Target, a nucleotidyltransferase from Dyadobacter (possibly one domain of it): MNKLEMYKEAIVKLCRAHKVKSLYAFGSVLTDRFDADSDIDLIVDFTPMQVEDYADNYFDFKFSLQDIFKRPVDLLEEKAIKNPYFLQNINKQKQLVYGQ

Starting antibody Fv: VH: EVKLQESGGGLVQPGGSLKLSCATSGFTFSRYSMYWVRQTPEKRLEWVAYILYQGILIYYPDTVKGRFTISRDNAKNTLYLQMSRLKSEDTAMYYCARDDYNYGLDYWGQGTTVTVSS VL: DIVLTQSPSSLSASLGDTITITCHASQNIEAFLSWYQQKPGNIPKLLIYKASNLHTGVPSRFSGSGSGTGFTLTISSLQPEDIATYYCQQYLSWSVTFGGGTKLEIK

Predicted complex (target, then binder):
Amino acid sequence: MNKLEMYKEAIVKLCRAHKVKSLYAFGSVLTDRFDADSDIDLIVDFTPMQVEDYADNYFDFKFSLQDIFKRPVDLLEEKAIKNPYFLQNINKQKQLVYGQ
Amino acid sequence: EVKLQESGGGLVQPGGSLKLSCATSGFTFSRYSMYWVRQTPEKRLEWVAYILYQGILIYYPDTVKGRFTISRDNAKNTLYLQMSRLKSEDTAMYYCARDDYNYGLDYWGQGTTVTVSS
Amino acid sequence: DIVLTQSPSSLSASLGDTITITCHASQNIEAFLSWYQQKPGNIPKLLIYKASNLHTGVPSRFSGSGSGTGFTLTISSLQPEDIATYYCQQYLSWSVTFGGGTKLEIK
Repeated sequence: MNKLEMYKEAIVKLCRAHKVKSLYAFGSVLTDRFDADSDIDLIVDFTPMQVEDYADNYFDFKFSLQDIFKRPVDLLEEKAIKNPYFLQNINKQKQLVYGQ
Repeated sequence: EVKLQESGGGLVQPGGSLKLSCATSGFTFSRYSMYWVRQTPEKRLEWVAYILYQGILIYYPDTVKGRFTISRDNAKNTLYLQMSRLKSEDTAMYYCARDDYNYGLDYWGQGTTVTVSS
Repeated sequence: DIVLTQSPSSLSASLGDTITITCHASQNIEAFLSWYQQKPGNIPKLLIYKASNLHTGVPSRFSGSGSGTGFTLTISSLQPEDIATYYCQQYLSWSVTFGGGTKLEIK
């Protein structure tokens, strides 16, 4: 929570530069269990882009976030989540970071 | 072998300009964020510019904001610092340094001296 | 800005001594603190990262500890080549800051 607010300006710039439609946080970053060893768990939805640009855009966004948060980032694309029970559980616990 | 080498320092009058370069080799430059850090004559260390590895995020402390511009050319493995409207307080040894999110500033160049004096 | 206060500002010790240098952060920086050694006429060299981990090639007589706001660098079995100024540095975010330095002399 403080990590998300602390870096909010930087996160917004990165989202704009990487065609992010929405970004949500979930997992320990939203709880009191978050500590120095915790990863950052995020769910992203990108605006449409050409297929040949997708992989570079995804990894550049992910690695830029890792540099900001100073820790590993687990970046899930919402459209790639196939397990409906997993997605439903995340949707109950997530917090909006960018967009809608 | 990771190598960073600064150049472009010198003696300038107040209000002058200089452009520093940092040539890098021995690592994949395009994958690392970079700093310019200066050491004053009083031996105080302070950052003066930060650039994310793809160049999207650029930050400066208030002491140099608006006067210094960091840039990078990933194809040439080179970092730059354009300094304008230089003041006597800018007199320092200027280092480029590689940023690693786990280690911090793990490799530093040899530095280039900037002296601002009338 | 996160202010780092190093103590002492200078220190004189004998060969073989164990010495400690402290660094206090004005706010919680977790374990994102590094220690640097700058020998006379040389560039800063990373000794310790993430508060307690030795960087490659650093002798084991160097050690670091702490988290949050209080940090310590310890040098045991002091050697002549340890004459240097030592700096702590926080890297919680891009706005990195350094301590004022501790000048170590061997008497």

The site spanned helical residues from Y7 to A17 and from D60 to I68, plus a loop bearing K70 and R71. Heavy CDR-H2 lay across the helices, light CDR-L3 met Y7, and heavy CDR-H3 and light CDR-L1 faced the loop. Antibody residues are marked heavy or light and numbered sequentially along each chain; unmarked residues are the target's. All structures and binding outcomes were computed, not measured.

## Heavy 52 and 57

Heavy L52R + L57I was strongly disfavored by the calculation. Heavy L52 had rested against S64 and D67, and heavy L57 against A10, K13, L14 and I68. The mutant could not be placed reliably, leaving the added charge and altered branching both suspect.

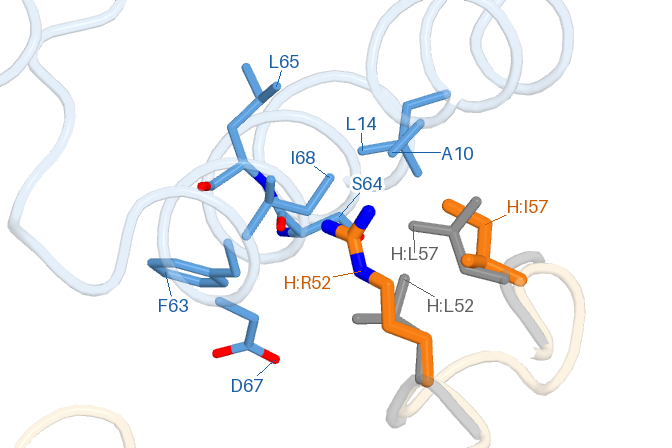
Heavy L52R + L57I overlaid on the earlier pose near L14, S64 and D67, with old side chains gray, new ones orange and target residues blue. The close-ups each come from a single predicted structure, whose polar contacts are dashed; only those that persist from model to model count as bonds in the text.

## Heavy 31 and light 32

Heavy R31F + light F32Q left predicted affinity about unchanged. Heavy 31 lost its contact with F63, while light 32 exchanged packing against K70 for a hydrogen bond to its backbone. Gains and losses may have cancelled.

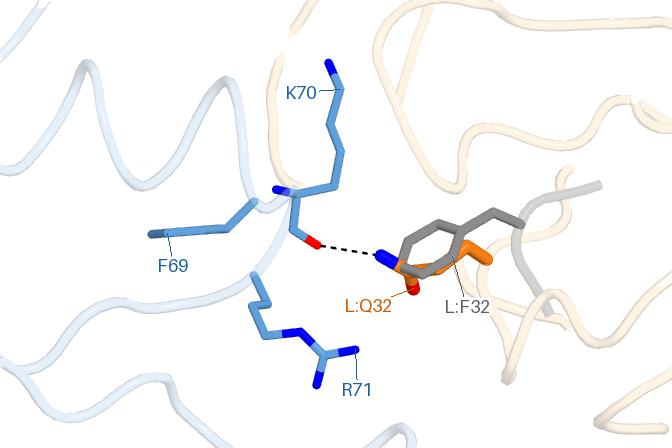
Light F32Q beside F69, K70 and R71.

## Light 91 and 93

Light Y91Q + S93W performed much like the starting design in silico. Light Q91 lay more closely against K70, and light 93 shifted from Y7 to M6. Extra contact was evidently not enough.

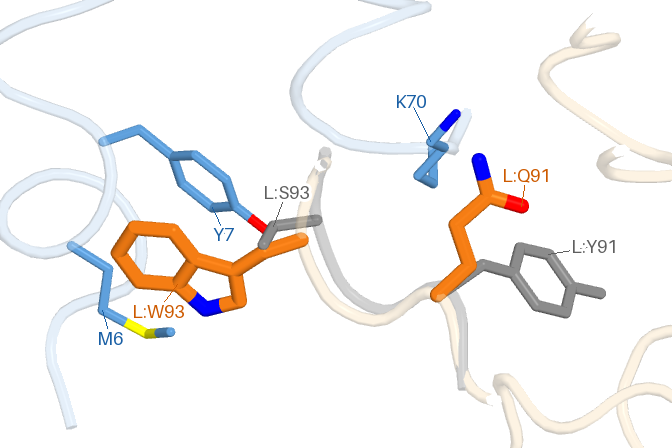
Light Y91Q + S93W with M6, Y7 and K70.

## Heavy 101 and light 30

Heavy Y101W + light E30D came out ahead in the prediction and became the current lead. The larger ring at heavy 101 kept K70 and R71 and added Q66 and P72. Light 30 gave up salt bridges to K3 and R71 and touched A36 instead. Broader loop coverage plausibly outweighed the lost charge pairs, though neither swap was tested alone.

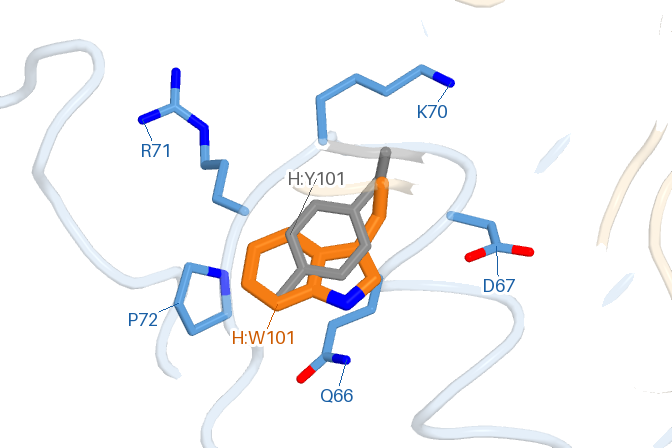
Heavy Y101W among Q66, K70, R71 and P72.

## Heavy 50 and light 32

Heavy Y50T + light F32Y fell far behind the current lead in the prediction. Light Y32 gained hydrogen bonds to R71 and the K70 backbone but left A36. Heavy 50, which had grazed D67 and I68, lost touch. Its ring may have supported neighboring residues, but the contacts did not settle the cause.

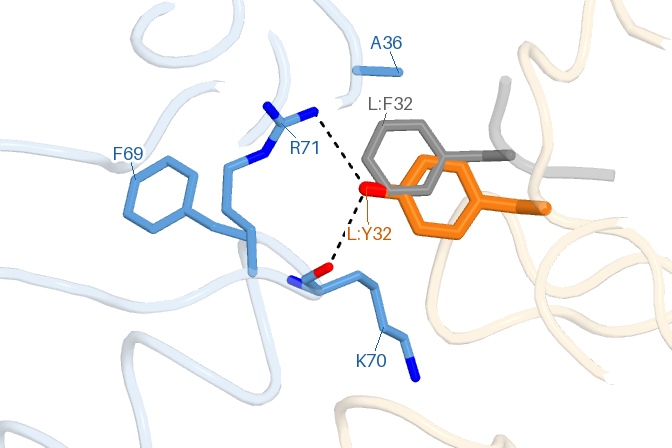
Light F32Y near A36, K70 and R71.

## Heavy 33 and 56

Heavy S33A + I56F was expected to reduce affinity sharply. Heavy F56 reached H18 as well as A17, while heavy A33 lacked the hydroxyl that had bonded to D67. Heavy Y50 picked up a bond to D67, so the bulky ring may have been as much at fault as the missing hydroxyl.

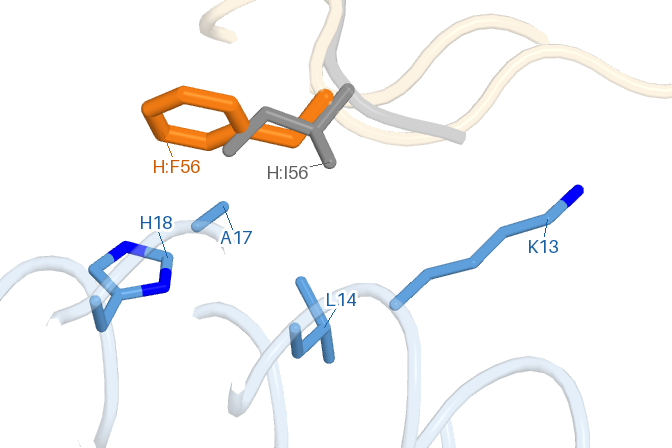
Heavy I56F beside A17 and H18.

## Heavy 56 and light 92

Heavy I56V + light L92V underperformed in silico. Heavy V56 retained A17 and added L14, and light V92 preserved both the M6 contact and the backbone hydrogen bond to Y7. These contacts offered no explanation for the decline.

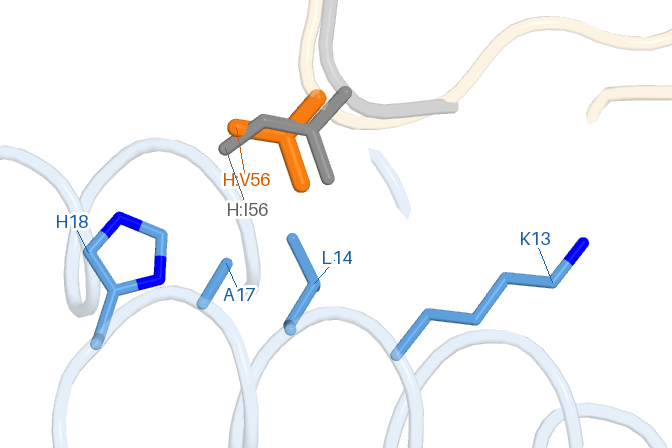
Heavy I56V facing L14 and A17.

## Heavy 52

Heavy L52Q was favored by the calculation and became the current lead. Unlike the leucine, which had pressed on S64 and D67, the glutamine only brushed them and L14. Nearby, heavy Y50 bonded to D67, heavy Y53 bonded to the S64 backbone and heavy I56 reached K13, although contacts with I68 were lost. A flexible, neutral polar side chain probably suited this polar patch and let its neighbors settle.

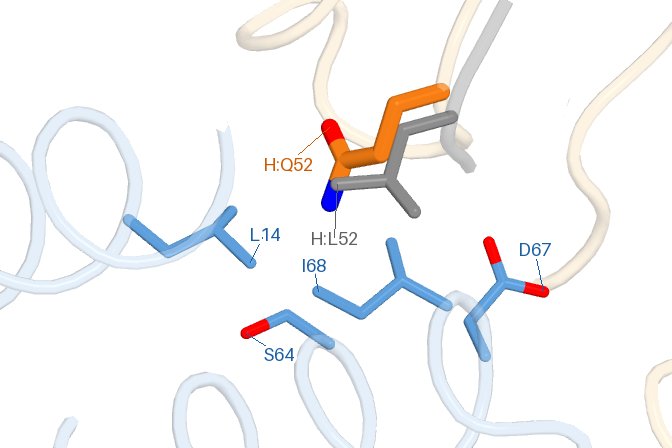
Heavy L52Q near L14, S64 and D67.

## Heavy 57

Heavy L57D was expected to reduce affinity greatly, and no dependable bound arrangement emerged. The leucine had covered A10, K13 and L14. Placing a short carboxylate on this largely nonpolar surface probably cost more than the nearby lysine could repay.

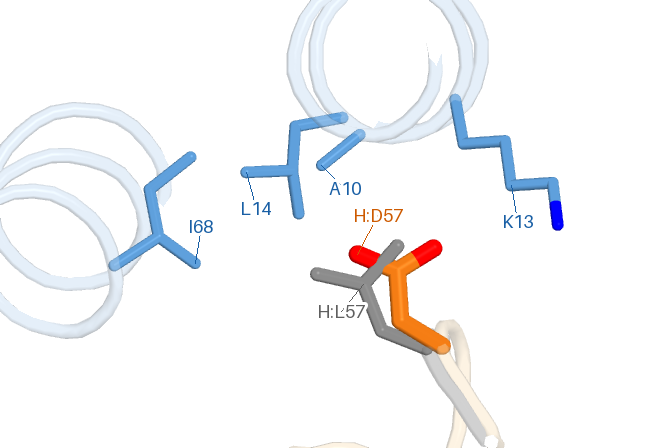
Heavy L57D overlaid on the earlier pose at A10, K13 and L14.

## Heavy 56 and 57

The calculation heavily disfavored heavy I56L + L57A, again without a trustworthy pose. The original pair had covered the helix from A10 to A17. Alanine removed much of that hydrophobic bulk, a likely cause, though the reshaped neighbor may have contributed.

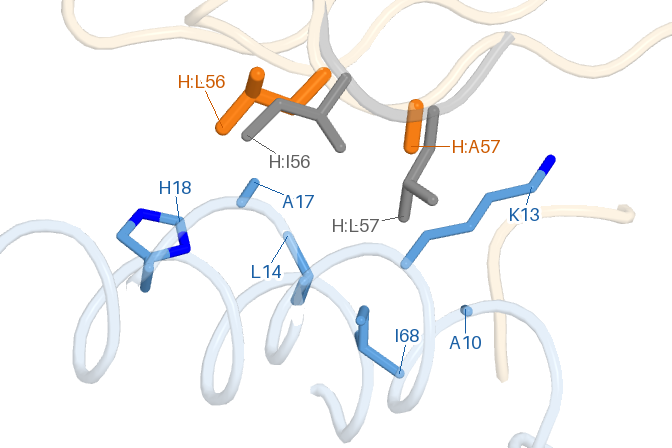
Heavy I56L + L57A along A10, K13, L14 and A17.

## Heavy 53 and light 30

Heavy Y53F + light D30W outperformed the current lead in silico and replaced it. Heavy F53 stayed against F63 and S64 without the tyrosine's hydrogen bonds to the D60 and S64 backbone. Light D30 had by then lacked any stable contact, whereas the tryptophan spread over F34, D35 and A36. This new loop coverage was a plausible, though unisolated, source of the gain.

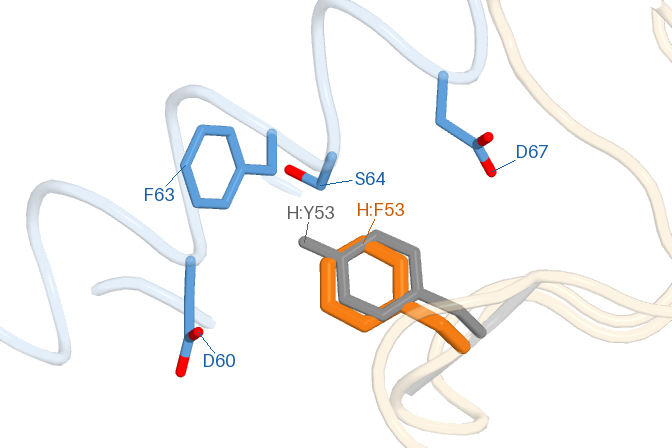
Heavy Y53F beside D60, F63 and S64.

## Heavy 50 and light 92

Heavy Y50P + light L92F came out far behind in the prediction, with its placement uncertain. Heavy Y50 had bonded to D67, and light L92 had met M6 and Y7. Proline could not supply that bond and might have distorted the backbone, but crowding by the phenylalanine was also possible.

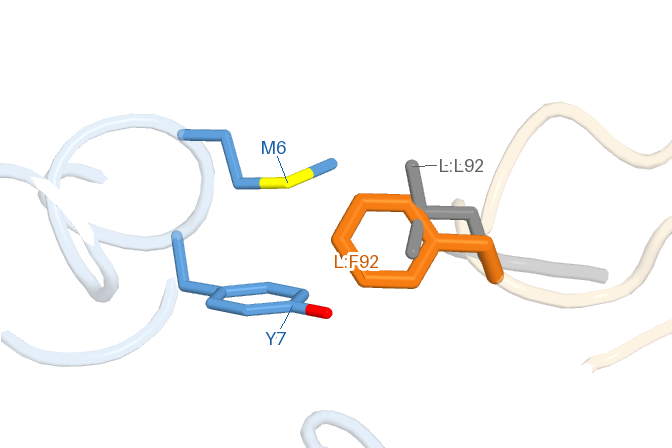
Light L92F overlaid on the earlier pose beside M6 and Y7.

## Light 91 and 93 revisited

Light Y91F + S93N made no clear difference to the calculation. Light 91 remained on K70 without its hydroxyl, and light N93 leaned on Y7, which the serine had only skimmed. Both positions again appeared tolerant.

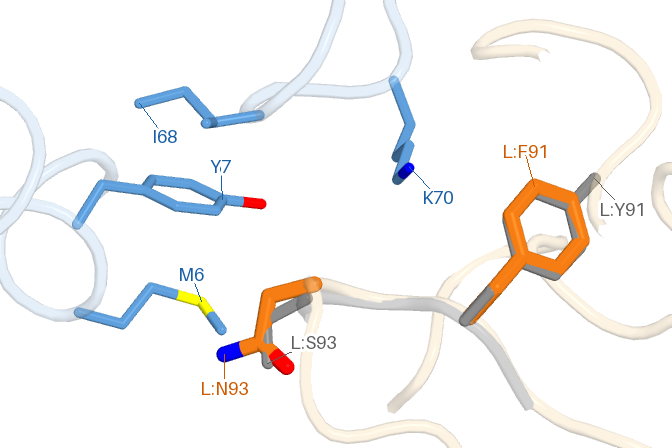
Light Y91F + S93N with Y7 and K70.

## Heavy 99 and light 92

Heavy D99K + light L92N underperformed badly in silico. Heavy D99 had paired with K70 while sitting near the like-charged D67; the lysine paired with D67 instead. Light N92 lost M6 but added a backbone hydrogen bond to K70, and light W30 left the F34–A36 loop for K3. The new polar contacts apparently could not offset these losses.

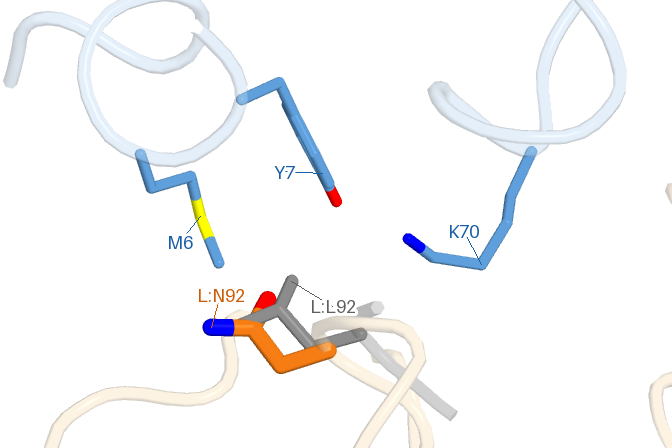
Light L92N near M6, Y7 and K70.

## Heavy 53 and 56

Heavy F53M + I56L was expected to reduce affinity markedly. Heavy M53 kept F63 and S64 and added D67, but heavy L56 lost K13, and light W94 came away from A10. A rigid ring and a β-branched isoleucine may have fitted the helices better, although their roles were not separated.

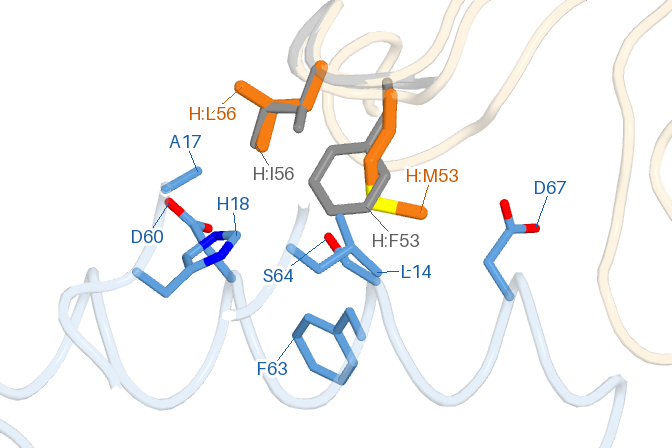
Heavy F53M + I56L near L14, A17, F63 and S64.

## Heavy 33 and light 92

Heavy S33G + light L92R drew level with the current lead in the prediction and was not kept. Light R92 preserved the M6 contact and the backbone bond to Y7, its long stem perhaps standing in for leucine. Hydrogen bonds from heavy 33 and heavy Y50 to D67 disappeared, possibly offset by one from heavy Q54 to D60 and by heavy D99 no longer crowding D67.

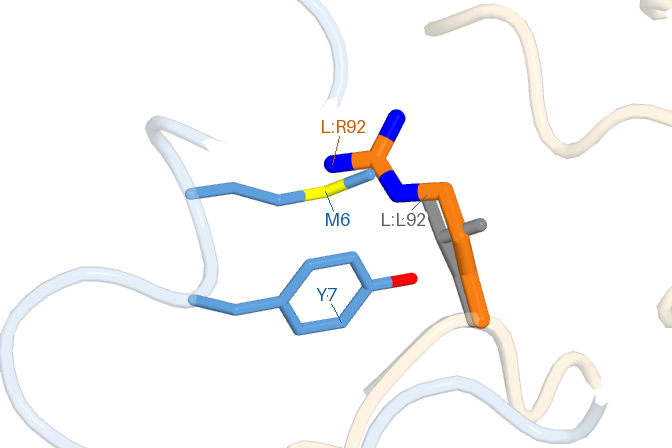
Light L92R beside M6 and Y7.

## Heavy 33 and 57

Heavy S33G + L57F was strongly disfavored by the calculation. Heavy F57 still covered A10, K13 and L14, but the hydrogen bonds to D67 vanished, as did the salt bridge from heavy D99 to K70. Since the glycine had been tolerated in the preceding mutant, the larger ring was the likelier cause.

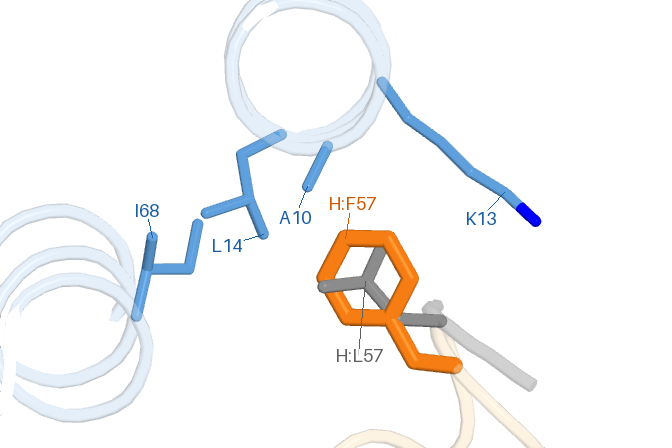
Heavy L57F against A10, K13 and L14.

## Heavy 54 and 99

Heavy Q54K + D99H came out behind in the prediction. Heavy 54 traded a hydrogen bond to H18 for a salt bridge to D60. Heavy H99 bonded to D67 and touched K70, but without the former salt bridge. Either loss could have accounted for the decline.

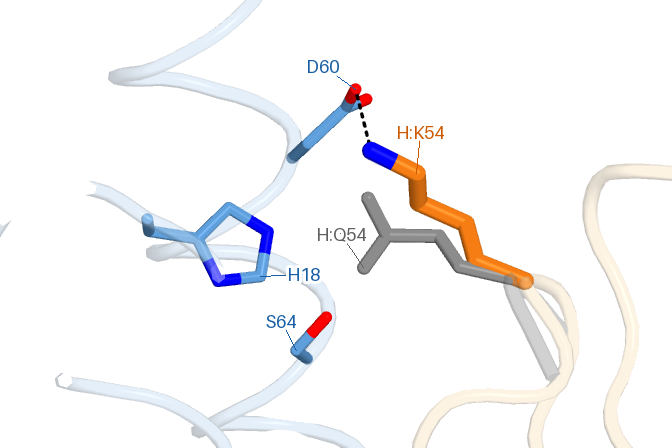
Heavy Q54K near H18, D60 and S64.

## What the predictions favored

The best design carried heavy L52Q + Y53F + Y101W and light E30W, the last reached through aspartate. It had a confidently modelled interface and far outperformed the start in silico.

Final Fv: VH: EVKLQESGGGLVQPGGSLKLSCATSGFTFSRYSMYWVRQTPEKRLEWVAYIQFQGILIYYPDTVKGRFTISRDNAKNTLYLQMSRLKSEDTAMYYCARDDWNYGLDYWGQGTTVTVSS VL: DIVLTQSPSSLSASLGDTITITCHASQNIWAFLSWYQQKPGNIPKLLIYKASNLHTGVPSRFSGSGSGTGFTLTISSLQPEDIATYYCQQYLSWSVTFGGGTKLEIK

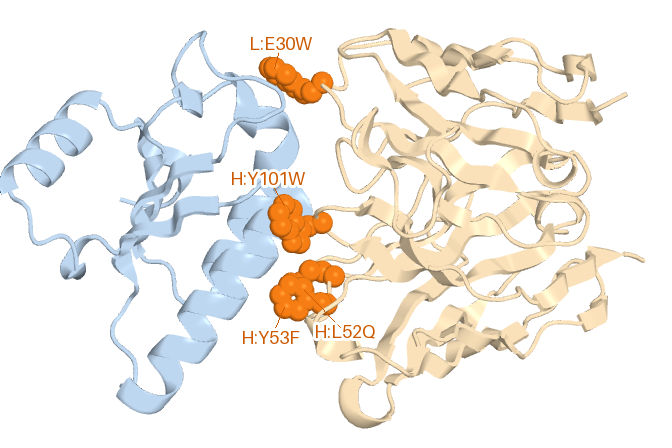
The final complex, with the target pale blue, the antibody pale orange and side chains differing from the start as orange spheres.

On the A10–A17 helix, the predictions favored aliphatic side chains of a particular shape, heavy I56 and heavy L57. Every mutant altering either fell behind, though only heavy L57D was tested alone. Along the D60–D67 stretch, they favored an aromatic ring at heavy 53 against F63 and neutral, polar glutamine at heavy 52, the only isolated gain. Heavy Y50 and heavy S33 supplied hydrogen bonds to D67, although the serine appeared dispensable in one pairing.

On the loops, the favored designs placed broad aromatic surfaces, heavy W101 over Q66 and K70–P72 and light W30 over F34–A36, and kept the acidic heavy D99 paired with K70. Light 91 and 93 tolerated varied side chains, while light 92 held M6 and Y7 with either leucine or arginine. The predictions argued against charging or reshaping heavy 57 and, less directly, against replacing heavy I56, Y50 or D99. Added hydrogen bonds and salt bridges were no guarantee of better predicted affinity.